# Reading a nanobody interface on SepF

The nanobody covers a largely helical surface of the cell division protein SepF from *Intestinibaculum porci*. Exposed hydrophobic side chains lie beside acidic ones, with strands along one edge. All structures and binding outcomes here are computational estimates, and none has been measured.

Target sequence: MRNTLSILLVRAENTDVRVDIVSSLLAGQTIIVNYEDIAGADRKSIEDFISGAVFASDLHETQISDDIIIYGADVEGYTYADENEDYE

Starting nanobody: QVQLVETGGGLVQAGGSLRLSCAASGNIDSISAMGWFRQAPGKQRELVAAIIGEDFVRYADSVKGRFTISRDNTKGSVYLQMNSLKPEDTAVYYCAALSRSGRGGHKTYWGRGTQVTVSS

The predicted pose of the binder on its target:
């Protein structure tokens, strides 16, 4: 493979992880964040912060499922195929 | 659902200053970040400065120490003070706002842009 994709997987447990996630994004990593263990205002706060860092860095985000979002430079091309099926 | 209007662009001599303003209207309560981007002809759009949340500020390296981003207390307006301007700062400057969607995502809204031209 010509390029090696490095993906960091993070389970968000509280708002403290947001600085580490943003630091990794700014260093050029693709990050998958699983929000299943955080909810309510704390989840909103971390999602807003990370999406703001993505916005400021001209990076992108794609929601993979209700709780899982991928962030990075080349993530616009991912398609959630099951979400696009007519089984809904 | 968010509209952005930029003002303050124009022609200025090198070494001069300009202050850009951006006013947001519509669903401004959903805005979680605002910032300024610029694009010169034939080049990719690049960050100039952004405010994320309440107080996290990011600048492009090329403008640090010369440009200052700020906002008023209503959070619907953002400003860019541009000092010590150089010809390479010549570009169209766009205000942008990141807004929460009612469907759980985030969406970026863009202004139409304002031309800044710095003559030598």
């Amino acid at each position: 493979m010509r390029n090696t994709l490095s993906i960091l997987l993070v389970r968000a447990e509280n708002t403290d992880v947001r600085v580490d996630i943003v630091s990794s994004l700014l260093a050029g990593q693709t990050i998958i964040v699983n929000y299943e263990d955080i909810a309510g205002a704390d989840r909103k706060s971390i999602e807003d912060f990370i999406s703001g860092a993505v916005f400021a860095s001209d990076l992108h985000e794609t929601q993979i499922s209700d709780d899982i979002i991928i962030y990075g430079a080349d993530v616009e091309g991912y398609t959630y195929a099951d979400e696009n099926e007519d089984y809904e | 659902q968010v509209q952005l209007v930029e003002t303050g662009g124009g022609l200025v001599q090198a070494g001069g200053s300009l202050r850009l303003s951006c006013a947001a209207s519509g669903n401004i309560d959903s805005i979680s970040a605002m910032g300024w981007f610029r694009q010169a002809p034939g080049k990719q759009r690049e960050l100039v400065a952004a405010i994320i949340g309440e107080d996290f500020v990011r600048y492009a390296d090329s403008v640090k120490g010369r440009f200052t981003i700020s906002r008023d207390n209503t959070k619907g307006s953002v400003y860019l003070q541009m000092n010590s301007l150089k010809p390479e700062d010549t570009a169209v400057y766009y205000c942008a706002a990141l807004s929460r969607s009612g469907r759980g995502g985030h969406k970026t809204y863009w202004g139409r842009g304002t031309q800044v031209t710095v003559s030598s």

Numbering runs sequentially along each chain, without an antibody scheme. Each round edits the best design so far, called the parent sequence, and is compared with it.

## The helical face

What does Phe56Tyr + Ala96Trp do to the starting design? The pair is predicted to be harmful. In the parent sequence, CDR2's Phe56 rests on target Phe49 and CDR3's Ala96 on target Phe55, but the variant has no reliable pose. Tryptophan may crowd the space that alanine fills, although the edits are not tested separately.

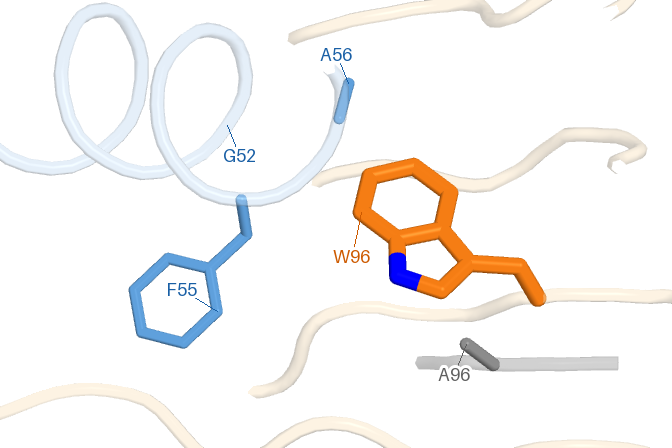
Ala96Trp beside target Gly52, Phe55 and Ala56, with the old side chain gray, the new one orange and target residues blue. Here and below, any dashes link polar atoms that lie close in one sampled model; the text counts only contacts that most of the models share.

How does Gly35Ile + Arg100Phe fare? It is predicted to impair binding severely, leaving no dependable pose. Gly35 in CDR1 only grazes target Phe55, while Arg100 in CDR3 forms a salt bridge with target Asp48. Phenylalanine cannot replace that charge pairing, and isoleucine may be too bulky where glycine sits.

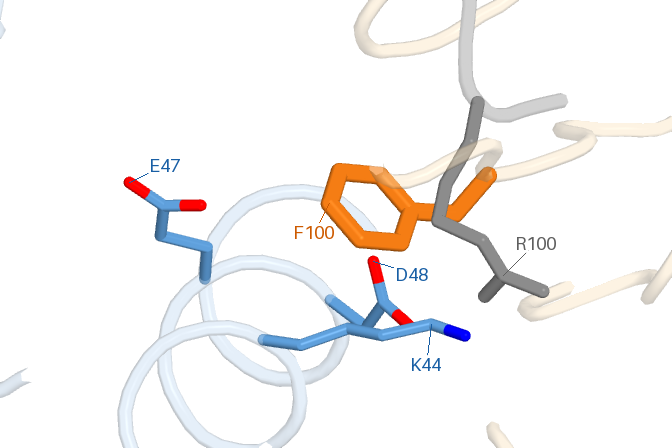
Arg100Phe laid onto the earlier pose, near target Lys44, Glu47 and Asp48.

## CDR3 and the acidic patch

What follows from Arg100Lys + His106Val? This is predicted to be harmful. Lys100 hydrogen-bonds to target Ser51 instead of pairing with Asp48. Val106 lies against target Glu61, without histidine's hydrogen bonds to Asp48 and Ser51. The binder's Ala50 gains contact with target Phe55, but CDR2 lets go of Phe49. Keeping a positive charge apparently does not suffice to preserve this network.

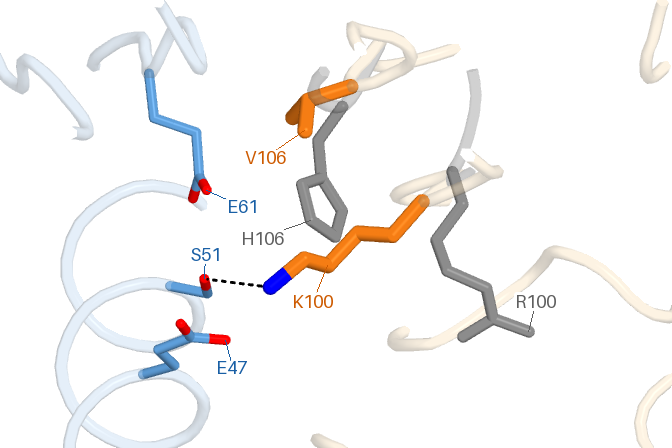
Arg100Lys + His106Val near target Glu47, Ser51 and Glu61, with the old binder laid onto the new pose.

And Gly104Arg + His106Tyr? The pair is predicted to improve binding. Where glycine only brushes target Gln63, Arg104 makes a salt bridge with Asp66, despite the like charge of target Arg43 nearby. Tyr106 lies against target Asp48 and Ser51, hydrogen-bonding to Asp48 and to the backbone of Glu47 and Asp48. Either edit could be responsible, and both enter the parent sequence.

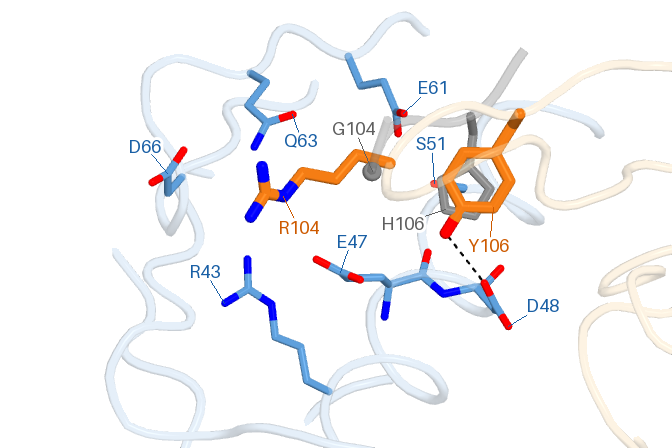
His106Tyr and Gly104Arg among target Arg43, Glu47, Asp48, Ser51, Glu61 and Asp66.

## The hydrophobic patch and its borders

What is the effect of Ala50Trp + Phe56Leu in CDR2? It is predicted to be very harmful, and no convincing pose emerges. Ala50 sits just within reach of target Phe55 and Ala56, and Phe56 now covers target Val19, Val22 and Phe49. Tryptophan may overfill one site while leucine underfills the other.

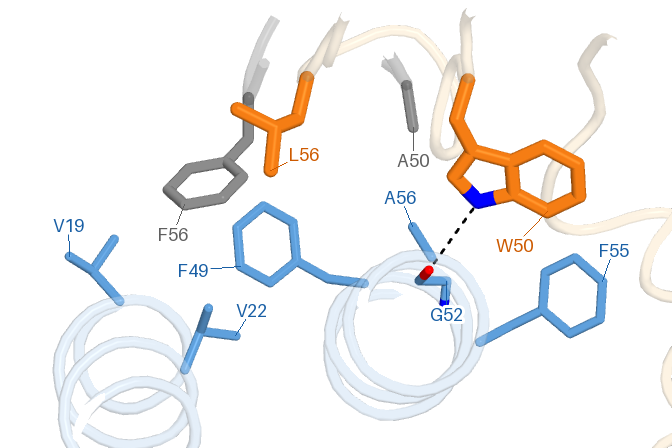
Phe56Leu and Ala50Trp with target Val19, Val22, Phe49, Gly52, Phe55 and Ala56.

How does Ile52Ala + Phe56Leu compare? Again the edits are predicted to impair binding greatly. Ile52 covers target Phe49, Gly52 and Ala53, where the small residues let it approach the helix closely. Shrinking both binder side chains probably strips away cover from Phe49, and the complex cannot be placed with confidence.

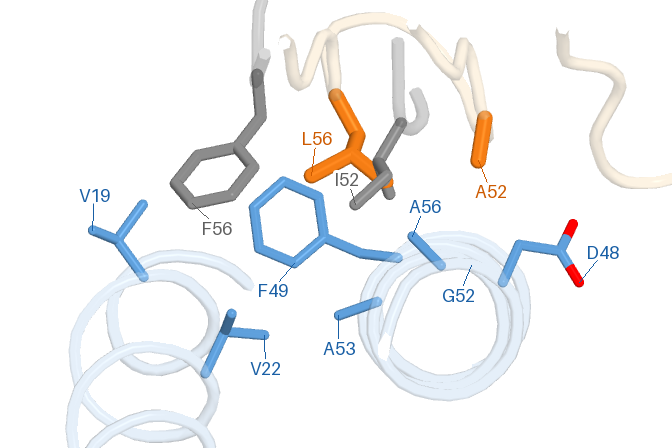
Phe56Leu and Ile52Ala near target Val19, Val22, Phe49, Gly52 and Ala53.

What happens with Leu98Phe + Thr108Ile? The predicted harm is large. Both original CDR3 residues lean on target Phe55, and Leu98 also meets Ser51. The replacements are hydrophobic but larger, and the lack of a reliable pose suggests that shape matters as much as greasiness here.

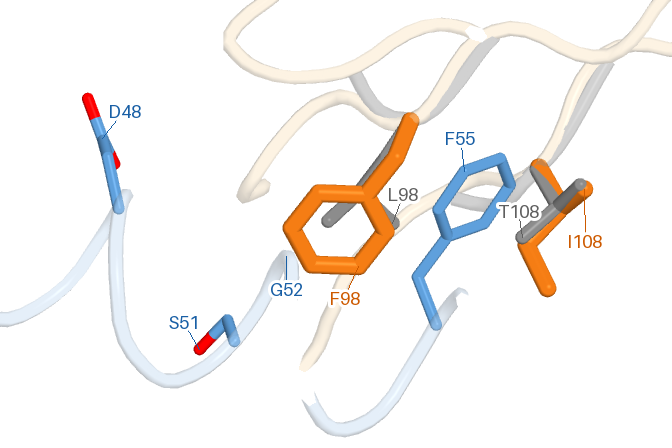
Leu98Phe + Thr108Ile laid onto the earlier pose, near target Ser51, Gly52 and Phe55.

Where does Phe56Leu + Tyr106Arg lead? It is predicted to impair binding. The binder shifts, and Leu56 makes only glancing contact with target Asp48 and Phe49. Arg106 leaves tyrosine's partners for a backbone-to-backbone hydrogen bond with target Glu61, while Arg100 loses the salt bridge it makes with Glu47 in the parent sequence. An acidic neighborhood, it seems, does not guarantee a place for another arginine.

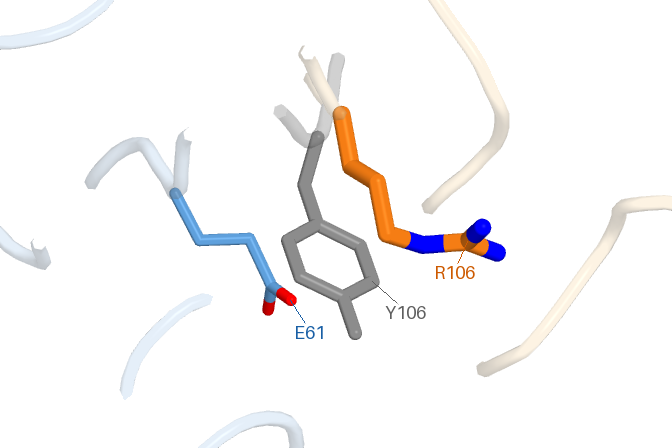
Tyr106Arg beside target Glu61, with the old binder laid onto the new pose.

What about Ile52Val + Phe56Met? These edits are predicted to be highly harmful, with no trustworthy pose. Valine is shorter than isoleucine, and methionine replaces a flat ring with a flexible chain. Both changes plausibly loosen the fit around target Phe49.

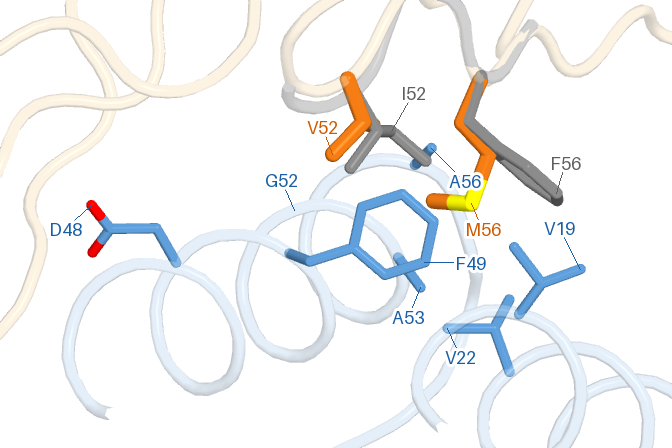
Ile52Val + Phe56Met laid onto the earlier pose, near target Val19, Val22, Phe49, Gly52 and Ala53.

How does Arg58Tyr + Arg100Gln perform? The combination is predicted to be harmful. In CDR2, Tyr58 still touches target Leu26 but lacks arginine's hydrogen bond to Ser57. Gln100 hydrogen-bonds to target Lys44, removing a close approach of like charges, yet forfeits the salt bridges with Glu47 and Asp48. The binder's Ser32 also leaves Asp48. The losses appear to outweigh the relief.

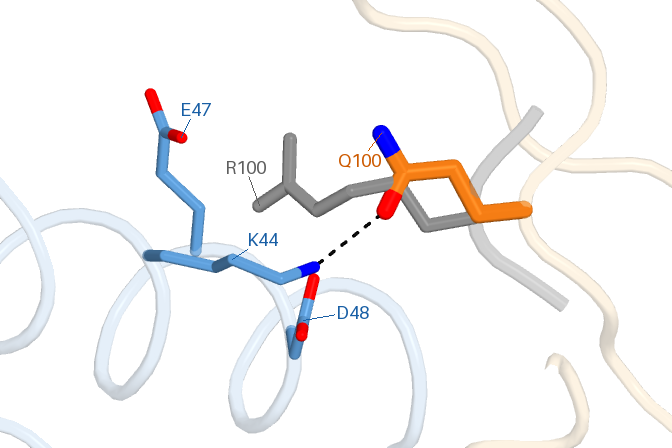
Arg100Gln beside target Lys44, Glu47 and Asp48.

What does Ser32Asn + Arg58Lys change? It is predicted to be harmless, with no clear gain, so the parent sequence stays. Asn32 in CDR1 keeps serine's contact with target Asp48 and adds a hydrogen bond to its backbone. Lys58 gives up the hydrogen bond to target Ser57 but rests on Leu26, Ala56 and Ser57. These small exchanges may cancel.

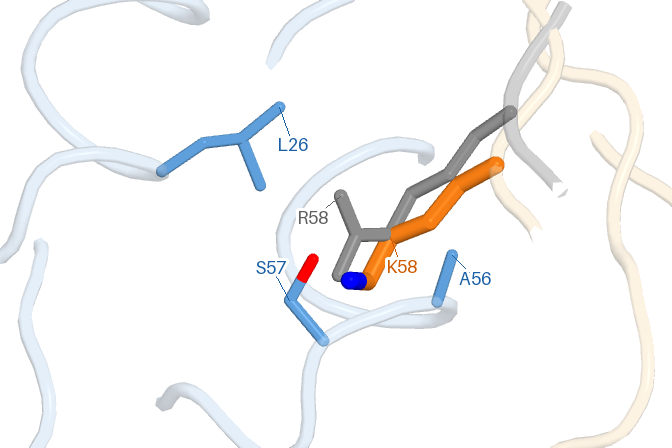
Arg58Lys near target Leu26, Ala56 and Ser57.

And Leu98Ile + Thr108Ile? This pair is predicted to impair binding sharply, and the pose becomes uncertain. Moving the branch at position 98 toward the backbone could spoil the fit against target Ser51 and Phe55. However, both pairs tried here include Thr108Ile, which might explain both results.

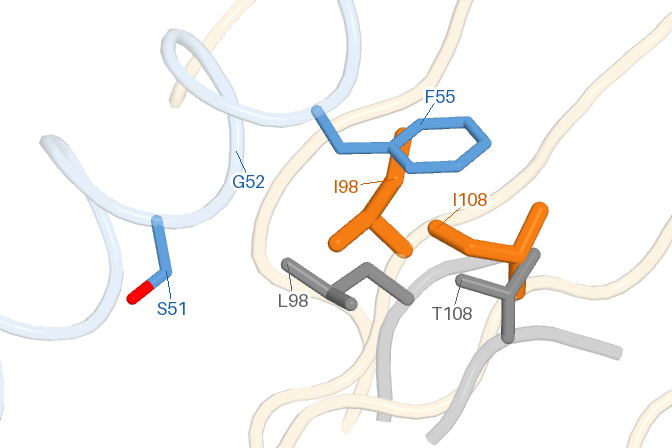
Leu98Ile + Thr108Ile around target Ser51, Gly52 and Phe55.

## The loops and their target neighbors

What comes of Ser32Val + Arg103Pro? It is predicted to be helpful and becomes the parent sequence. Val32 touches target Asp48 as serine does, and neither residue at CDR3 position 103 has a stable target contact. Arg100 even loses its salt bridge to target Glu47, and Arg104 its packing against Asp66. The contacts do not explain the gain, though proline may stiffen the loop.

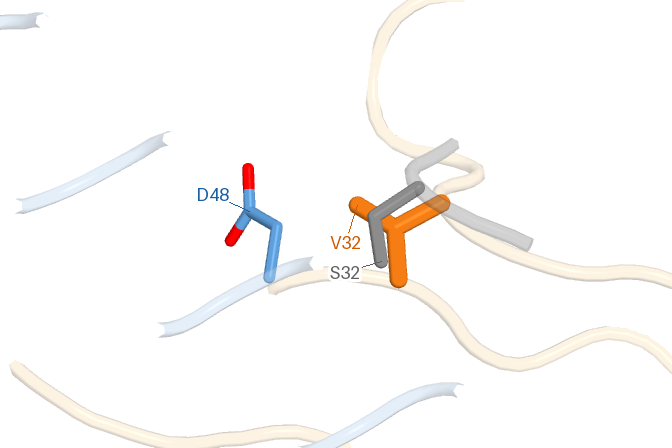
Ser32Val next to target Asp48.

How does Phe56Tyr + Gly105Val turn out? The edits are predicted to improve binding, and both are kept. Tyr56 retains contact with target Val22 and Phe49 and reaches Val19, which phenylalanine no longer touches in the parent sequence. Position 105 makes no lasting target contact before or after, but Arg104 gains a salt bridge with target Glu61 and rests on Ile69, perhaps because valine reshapes CDR3. Neither edit can take sole credit, but the result casts suspicion on Ala96Trp in the first round.

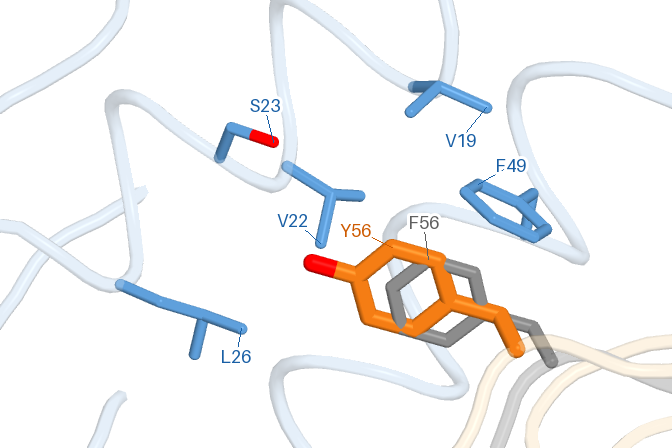
Phe56Tyr among target Val19, Val22, Ser23, Leu26 and Phe49.

What does Asp29Ser + Lys107Glu do? It is predicted to be harmless, leaving the parent sequence in place. Neither position 29 in CDR1 nor 107 in CDR3 steadily engages the target in either version, which probably explains why changing their charges matters little.

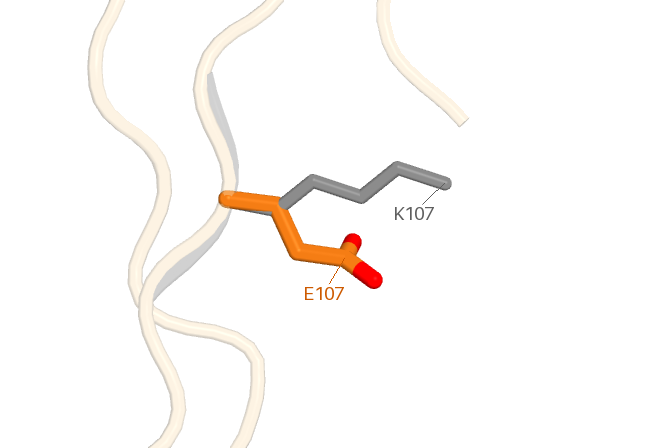
Lys107Glu, with no target residue close enough to be drawn.

What about Ser99Ala + Lys107Glu? Predicted binding is essentially unchanged, and the edits are not carried forward. Position 99 neighbors the contacting Leu98 and Arg100, yet neither serine nor alanine there keeps hold of the target. Position 107 again stays clear.

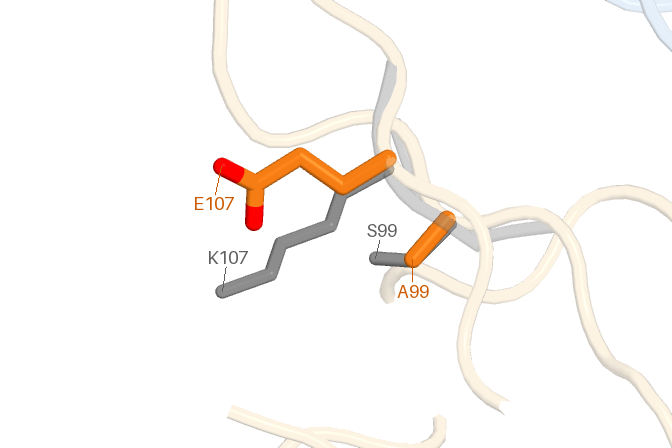
Lys107Glu and Ser99Ala, with no target residue near enough to show.

What is the result of Ala33Phe + Tyr56Ile? It is predicted to be severely harmful, with no credible pose. Ala33 in CDR1 sits against target Phe55, where a ring may not fit. Isoleucine, meanwhile, is unlikely to span target Val19, Val22 and Phe49 as tyrosine does.

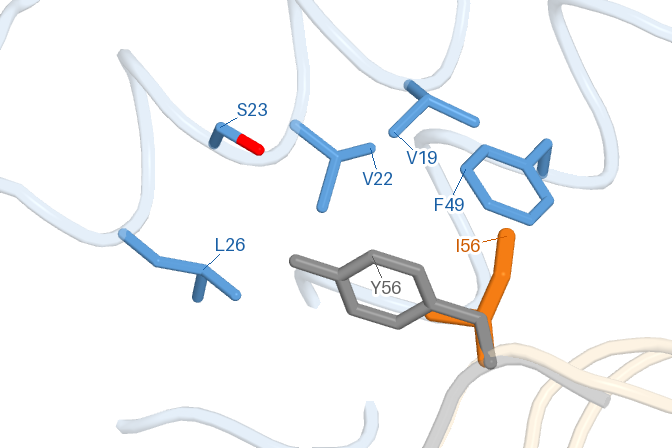
Tyr56Ile laid onto the earlier pose, near target Val19, Val22, Ser23, Leu26 and Phe49.

## The whole interface

The best design carries Ser32Val + Phe56Tyr + Arg103Pro + Gly104Arg + Gly105Val + His106Tyr. Its predicted binding is far better than that of the start, although the modelled interface is only moderately confident.

Final nanobody: QVQLVETGGGLVQAGGSLRLSCAASGNIDSIVAMGWFRQAPGKQRELVAAIIGEDYVRYADSVKGRFTISRDNTKGSVYLQMNSLKPEDTAVYYCAALSRSGPRVYKTYWGRGTQVTVSS

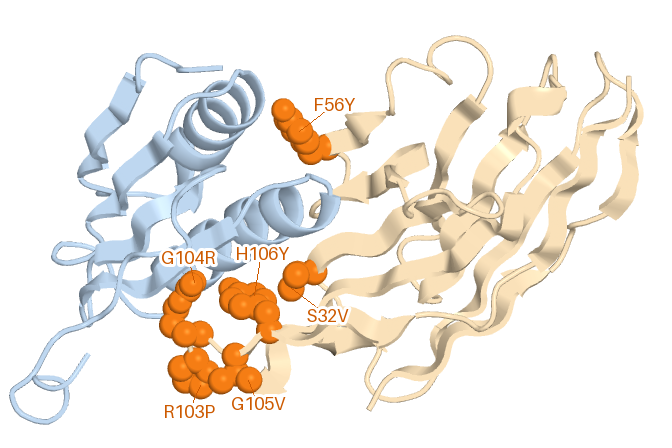
The final complex, with the target pale blue, the binder pale orange and side chains that differ from the start as orange spheres.

The predictions favor a close hydrophobic fit on the helical face. Target Phe55 is held by the binder's Ala33, Phe37, Ala96, Leu98 and Thr108, and target Phe49 by Ile52 and an aromatic ring at position 56, which also covers Val19 and Val22. At the border, arginine or lysine at 58 can lie along target Leu26.

The acidic side favors well-placed polar partners: Arg100 for target Glu47 and Asp48, Tyr106 for Asp48 and Ser51, and Arg104 for Glu61. Val32, Pro103 and Val105 accompany predicted gains for uncertain reasons, while positions 29, 99 and 107 appear tolerant.

Because every edit is tested in a pair, the cautions are inferences. The predictions argue against adding bulk around target Phe55, shortening Ile52, removing the ring at 56, replacing Arg100, or putting valine or arginine at 106.